# Predicted effects of nanobody edits against a RIIa domain-containing protein

The target is the RIIa domain-containing protein from Rhodosorus marinus.

Target sequence: MEEASAEEDLISEVEAVLRELTKECLRTQPKDMPGFCRSFLAPGSSGSEPDPVRPGLKQRPDDWLEFSTELEQTLKDLTKACLLEKPRDVRNFCYSYFQRRIGNK

Starting nanobody, the first template: EVQLVESGGGLVQAGGSLRLSCAASGSISRIVFAGWYRQAPGKQRVVVASIISPSFILYSNSVKGRFTISRDNAKNTVYLQMNSLKPEDTAVYYCWLLDEDGLEYWGQGTQVTVSS

All structures and binding effects reported here are computed predictions; none were measured in an experiment.

## S53P, L58R and L98F

The mutant carrying S53P, L58R and L98F had a far lower predicted affinity than the template, which was kept. In the template, Ser53 in CDR2 hydrogen-bonded to target Glu72, and Leu98 in CDR3 packed against target Thr22, Lys23 and Leu26. Leu58, also in CDR2, only skimmed Leu18 and Thr79. The mutant's placement on the target was too uncertain to compare contacts. Proline has no hydroxyl to replace the one on Ser53, which may have contributed, but the three edits cannot be separated.

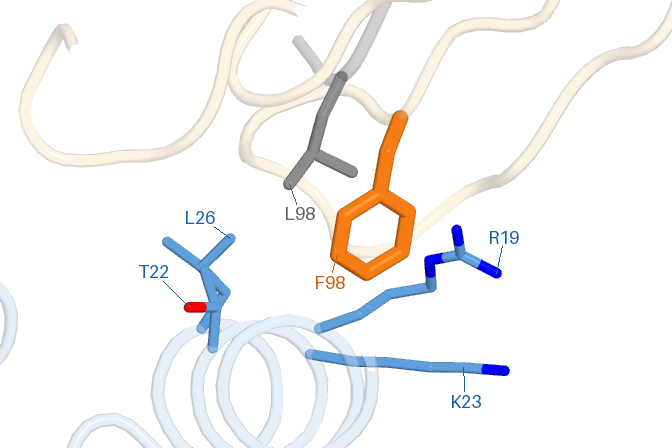
Close-up of L98F, with the old side chain in gray, the new one in orange and target residues Arg19, Thr22, Lys23 and Leu26 in blue. Dashes in these pictures mark polar contacts in a single prediction; some don't hold up in repeat predictions, and the text doesn't count them.

## S53G, F56K and L98R

With S53G, F56K and L98R together, predicted affinity was again far lower, and the template stayed in place. Phe56 in CDR2 had packed on target Leu75, Lys76 and Thr79, while Leu98 covered Thr22, Lys23 and Leu26. No reliable pose was predicted for the mutant. The edits put a lysine where the template met Lys76 and an arginine where it met Lys23, so repulsion between like charges is a plausible cause. S53G also removed the side chain that had bonded to Glu72.

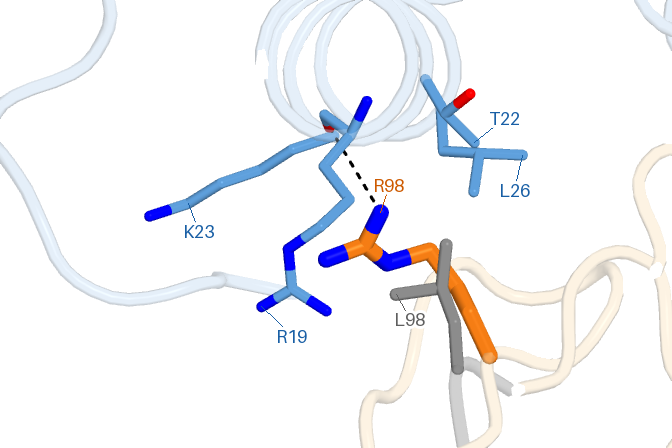
Close-up of L98R, with target residues Arg19, Thr22, Lys23 and Leu26.

## F33M, E100M and D101N

The F33M, E100M and D101N mutant was predicted to bind less tightly than the template, which was retained. Phe33 in CDR1 had packed on target Leu18, Arg19 and Thr22. In CDR3, Glu100 had packed on Trp64, and Asp101 had made slight contact with Arg27. The mutant's interface was not resolved with confidence. E100M removed a negative charge from a loop facing a target surface with several basic residues, which may have weakened the predicted fit, though the edits were not tested apart.

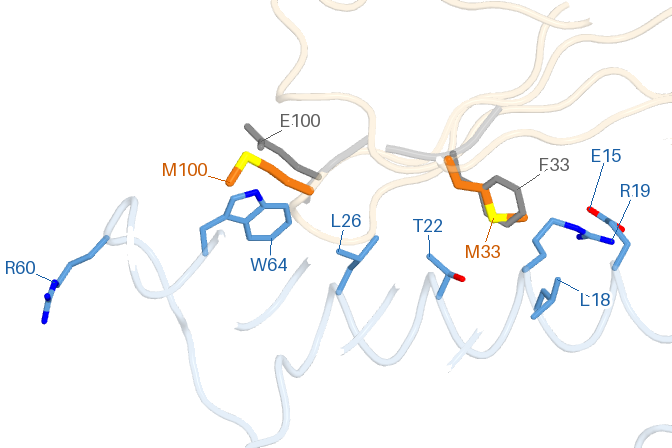
Close-up of F33M and E100M, with target residues Glu15, Leu18, Arg19, Thr22, Leu26, Arg60 and Trp64.

## I52F, S55G and D101G

I52F, S55G and D101G together left predicted affinity about the same, and the template was not replaced. In CDR2, Ile52 had only touched the edges of target Glu72 and Leu75, whereas Phe52 packed on Leu71, Glu72 and Leu75. Ser55 had hydrogen-bonded to Lys76, and Gly55 kept a bond to that residue through its backbone. Gly101 remained in light contact with Arg27 and also reached Leu26.

Elsewhere, Leu58 gained packing on Ile11 and Glu15, and Ser62 gained a hydrogen bond to Glu8, while Ser50 lost its hydrogen bond to Glu15. The larger aromatic surface of Phe52 probably accounts for its wider contact, but the mutant's gains and losses appeared to balance.

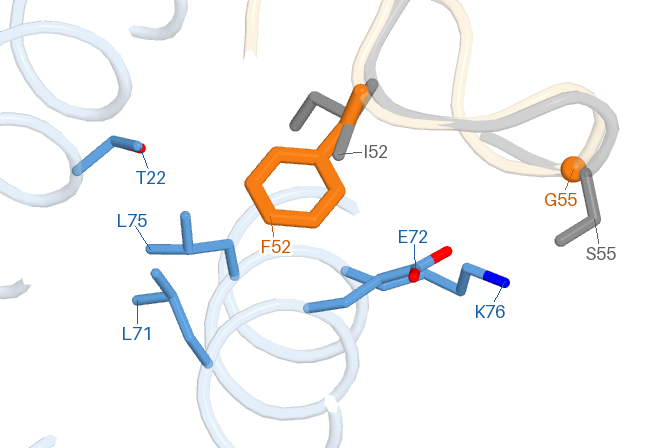
Close-up of I52F and S55G, with target residues Thr22, Leu71, Glu72, Leu75 and Lys76.

## S55W

S55W, tested alone, gave a lower predicted affinity, so the template was unchanged. Ser55 in CDR2 had hydrogen-bonded to target Lys76. How Trp55 would sit against the target was not predicted clearly. The likeliest reason is size: tryptophan is much bulkier than serine and may not have fitted where the small side chain had sat.

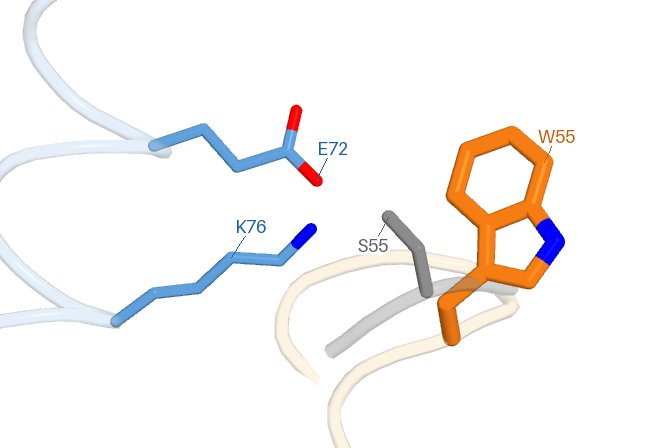
Close-up of S55W, with target residues Glu72 and Lys76.

## F56W, D99K and G102R

The F56W, D99K and G102R mutant had a lower predicted affinity, and the template was kept. Phe56 had packed on target Leu75, Lys76 and Thr79. In CDR3, Asp99 had lightly touched Leu26, and Gly102 had come close to Lys23, Leu26 and Arg27. The model gave no dependable view of the new contacts. D99K and G102R brought two positive charges to a loop lying near Lys23 and Arg27, so charge repulsion may have been responsible. The effect of F56W cannot be judged from this combination.

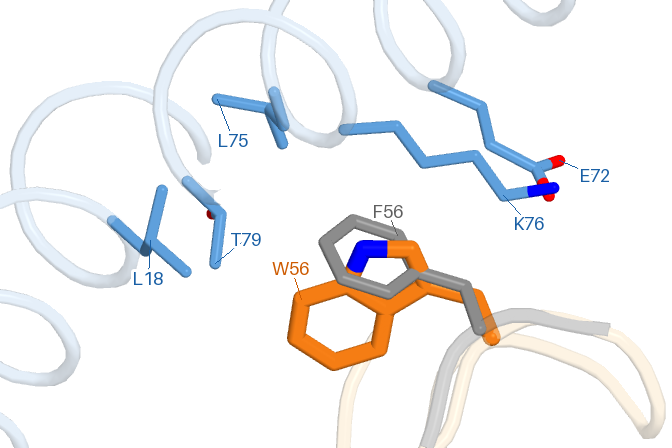
Close-up of F56W, laid onto the earlier design's pose, with target residues Leu18, Glu72, Leu75, Lys76 and Thr79.

## D101T

For the single edit D101T, predicted affinity was lower, and the template remained. Asp101 in CDR3 had made only slight contact with target Arg27, and the position of Thr101 was not confidently predicted. So light a contact does not explain the result.

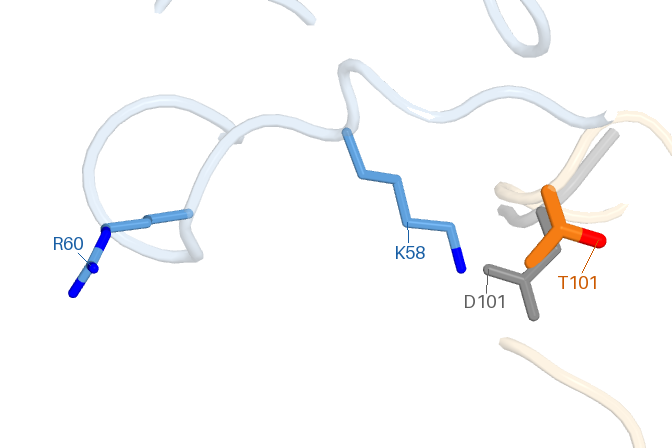
Close-up of D101T, with target residues Lys58 and Arg60.

## S53T, F56L and E100S

Combining S53T, F56L and E100S lowered predicted affinity, and the template was carried on unchanged. Ser53 had hydrogen-bonded to target Glu72, Phe56 had packed on Leu75, Lys76 and Thr79, and Glu100 had packed on Trp64. The mutant's contacts could not be assigned reliably. Leucine lacks the aromatic ring of phenylalanine and serine lacks the charge of glutamate, so either change could have cost contact. The combination does not show which mattered.

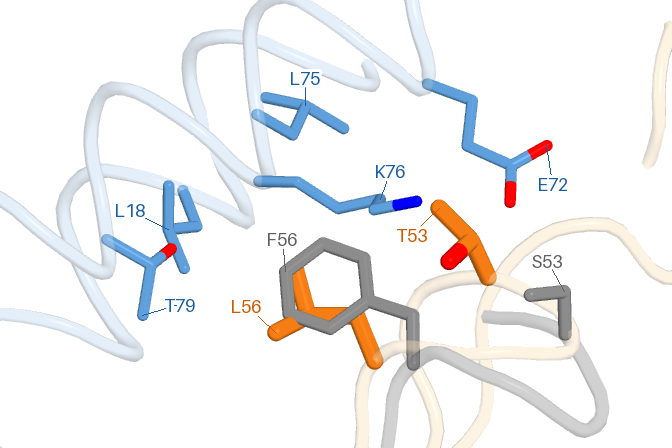
Close-up of F56L and S53T, with target residues Leu18, Glu72, Leu75, Lys76 and Thr79.

## F33Q

F33Q alone raised predicted affinity, and the mutant became the new template. Phe33 in CDR1 had packed on target Leu18, Arg19 and Thr22; Gln33 instead hydrogen-bonded to Thr22. Around it, Ile52 gained packing on Glu72, Phe56 on Leu18, and Leu58 on Glu15, while Ser50 lost its hydrogen bond to Glu15. A polar side chain probably suits the polar Thr22 and Arg19 here, although the shifts elsewhere may also have helped.

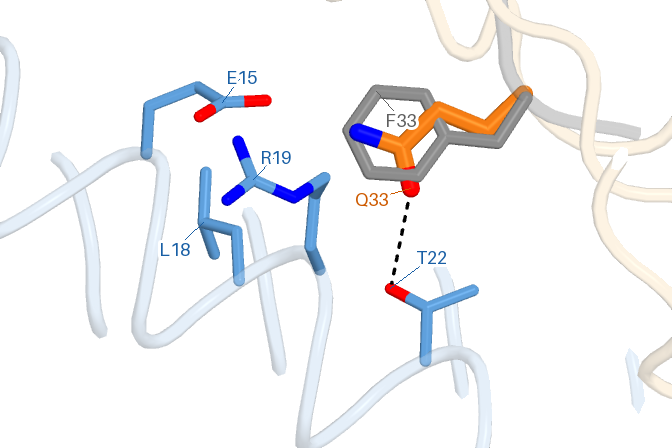
Close-up of F33Q, with target residues Glu15, Leu18, Arg19 and Thr22.

## E100F

Made on the template with Gln33, E100F had a far lower predicted affinity, and that template was kept. Glu100 in CDR3 had packed on target Trp64. An aromatic side chain might have been expected to suit a tryptophan, yet no trustworthy pose emerged for Phe100. Loss of the negative charge near a basic stretch of the target is a possible reason.

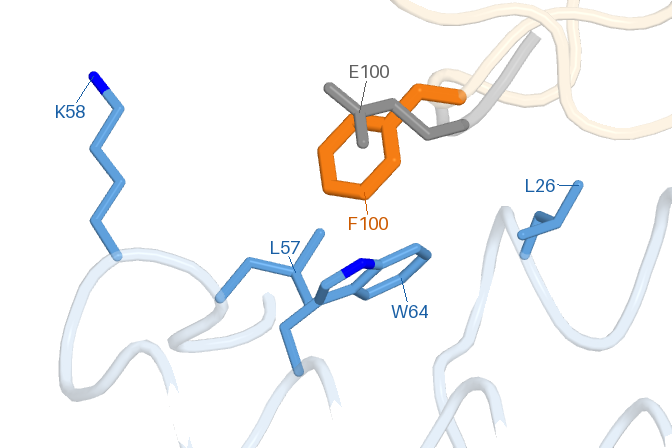
Close-up of E100F, with target residues Leu26, Leu57, Lys58 and Trp64.

## S50F, Y59S and E104Y

The mutant with S50F, Y59S and E104Y showed a far lower predicted affinity, leaving the template in place. In CDR2, Ser50 and Tyr59 had made only slight contacts, with target Glu15 and Ile11 respectively. Glu104 in CDR3 had formed a salt bridge with Lys23. The mutant's binding arrangement was left unclear. Tyrosine is uncharged and cannot form that salt bridge, which may explain part of the loss, but S50F and Y59S were changed at the same time.

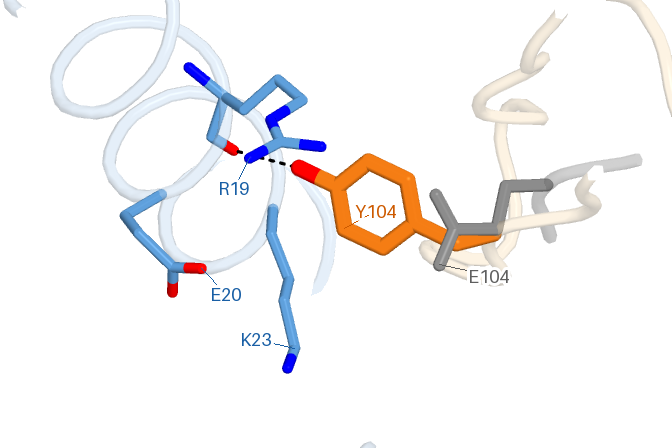
Close-up of E104Y, with target residues Arg19, Glu20 and Lys23.

## R30Y, V32Y and D101W

R30Y, V32Y and D101W together gave a far higher predicted affinity, and this mutant became the template. In CDR1, Arg30 had barely met target Trp64, while Tyr30 packed on it. Val32 had packed on Leu26 and Trp64; Tyr32 kept both and added Thr22 and Leu71. In CDR3, Asp101 had formed a salt bridge with Lys58, which Trp101 exchanged for packing on Arg60.

Phe56 also gained packing on Glu72, and Glu104 on Lys23. The costs were the hydrogen bond from Gln33 to Thr22, the packing of Phe56 on Leu18, and a backbone hydrogen bond from Gly102 to Arg27. The added aromatic surface probably outweighed these losses, but the three edits were not tested separately.

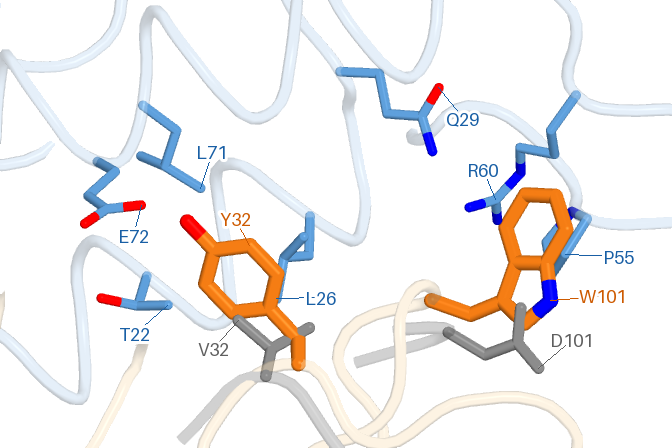
Close-up of V32Y and D101W, with target residues Thr22, Leu26, Gln29, Pro55, Arg60, Leu71 and Glu72.

## L98F

On the template with Tyr30, Tyr32 and Trp101, L98F left predicted affinity about the same, and the template was not replaced. Leu98 had packed on target Thr22, Lys23 and Leu26; Phe98 held all three and added Arg19. Glu104 gained a salt bridge with Arg19 but lost its packing on Lys23, and Trp106 gained packing on Arg19. Both side chains are hydrophobic, which may be why the exchange was tolerated.

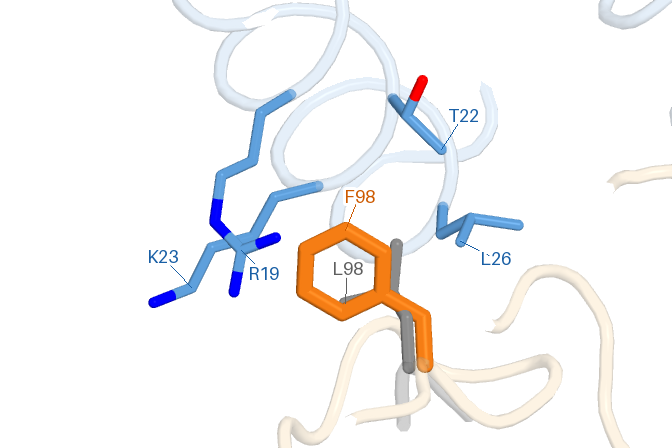
Close-up of L98F, with target residues Arg19, Thr22, Lys23 and Leu26.

## Q33N, S53K and E104Y

The Q33N, S53K and E104Y mutant had a far lower predicted affinity, and the template was retained. Asn33 made slight contact with target Arg19 and Thr22, much as Gln33 had with Thr22. Lys53 lost the hydrogen bond that Ser53 had made to Glu72 and only grazed Ser68 and Glu72. Tyr104 gave up the salt bridge with Lys23, although it packed on Arg19 and Lys23 and its side chain hydrogen-bonded to the backbone of Arg19.

In the rest of CDR2, Ile52 and Phe56 lost packing on Glu72, and Ser55 lost its hydrogen bond to Lys76. Removing the charge of Glu104 beside a lysine probably contributed, but S53K may have done so too.

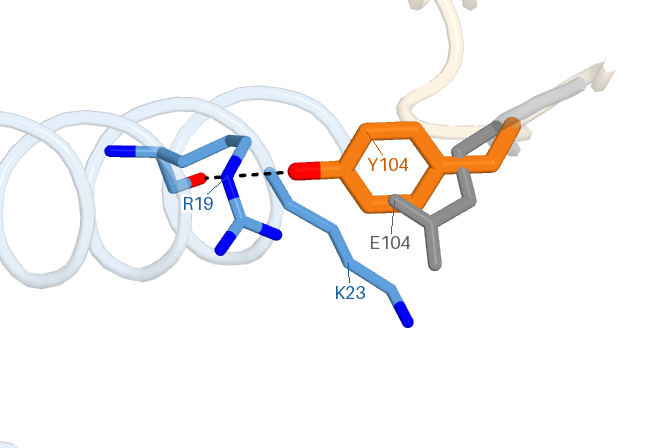
Close-up of E104Y, with target residues Arg19 and Lys23.

## G102H

G102H, a single edit, lowered predicted affinity, and the template stood. Gly102 in CDR3 had lightly touched target Lys23, Leu26 and Arg27, whereas His102 packed on Leu26 and Arg27. Gln33 regained a hydrogen bond to Thr22, while Phe56 lost packing on Glu72. With more contact gained than lost, the contacts do not account for the result.

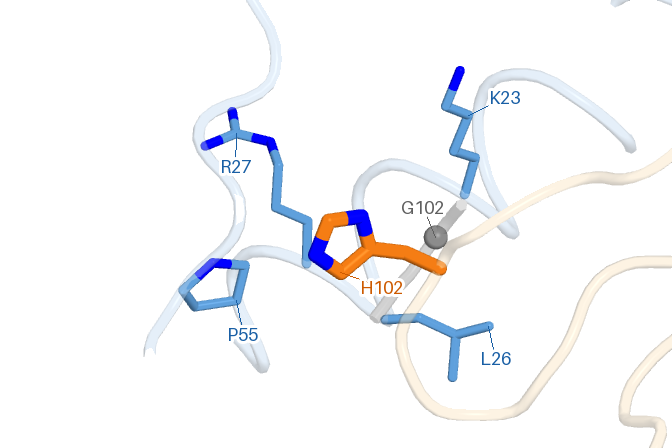
Close-up of G102H, with target residues Lys23, Leu26, Arg27 and Pro55.

## Y59R

Y59R produced essentially no change in predicted affinity, and the template was kept. Tyr59 in CDR2 had only a slight contact with target Ile11, and so did Arg59. A side chain this marginal to the interface probably has little influence.

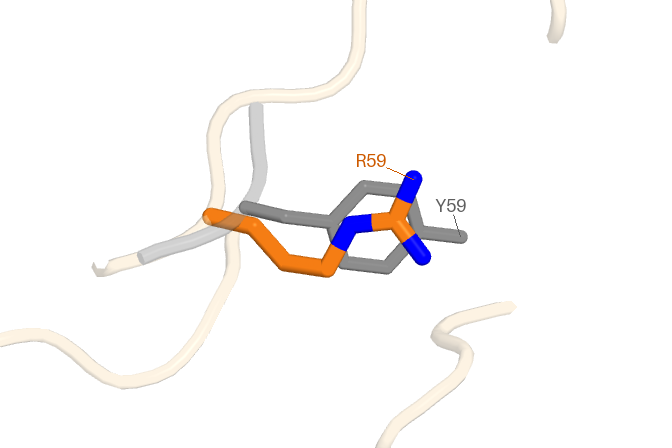
Close-up of Y59R, with no target residue close enough to be drawn.

## Overall best design

The best design overall was the mutant that combined F33Q with R30Y, V32Y and D101W. Its predicted affinity was far higher than that of the starting nanobody, and its modelled interface carried moderate confidence.

Final sequence: EVQLVESGGGLVQAGGSLRLSCAASGSISYIYQAGWYRQAPGKQRVVVASIISPSFILYSNSVKGRFTISRDNAKNTVYLQMNSLKPEDTAVYYCWLLDEWGLEYWGQGTQVTVSS

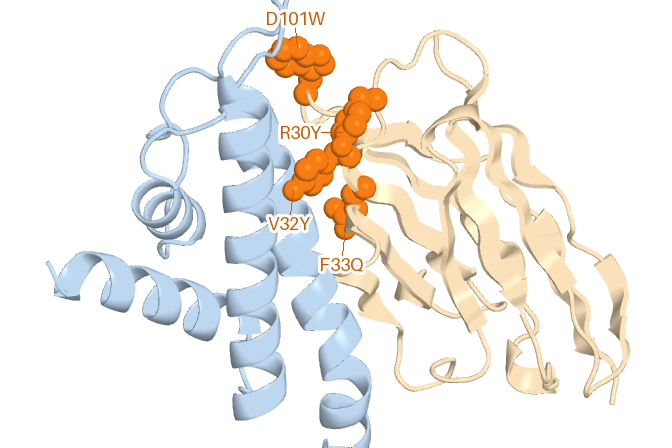
The whole final complex, with the target in pale blue, the binder in pale orange and the side chains that differ from the start as orange spheres.

## What this target wants from a binder

The predictions favor aromatic side chains at positions 30 and 32, where tyrosines cover target Trp64, Leu26 and Leu71. They also favor tryptophan at 101, packed on Arg60, although these three were tested only together. Position 101 is sensitive to the choice of residue, since threonine alone lowered predicted affinity. At 33, glutamine was favored over phenylalanine in a direct comparison.

Acidic side chains are favored at two CDR3 positions. Every replacement of Glu100 came with lower predicted affinity, including phenylalanine on its own. Glu104 pairs with Lys23, and both mutants with tyrosine there fared far worse, though always alongside other edits.

In CDR2, the predictions support keeping Ser53, which bonds to Glu72, and Phe56, which packs on Leu75, Lys76 and Thr79. The evidence is indirect, because their replacements were always tested in combination. A small residue is preferred at 55, where tryptophan alone was unfavorable. Position 98 calls for a hydrophobic side chain: leucine and phenylalanine were about equal in the later template.

The predictions advise against added positive charge near Lys23, Arg27 and Lys76, a caution that rests on combined edits. They also favor leaving Gly102 alone, as histidine there lowered predicted affinity for reasons the contacts do not reveal. Position 59 matters less, since arginine was tolerated.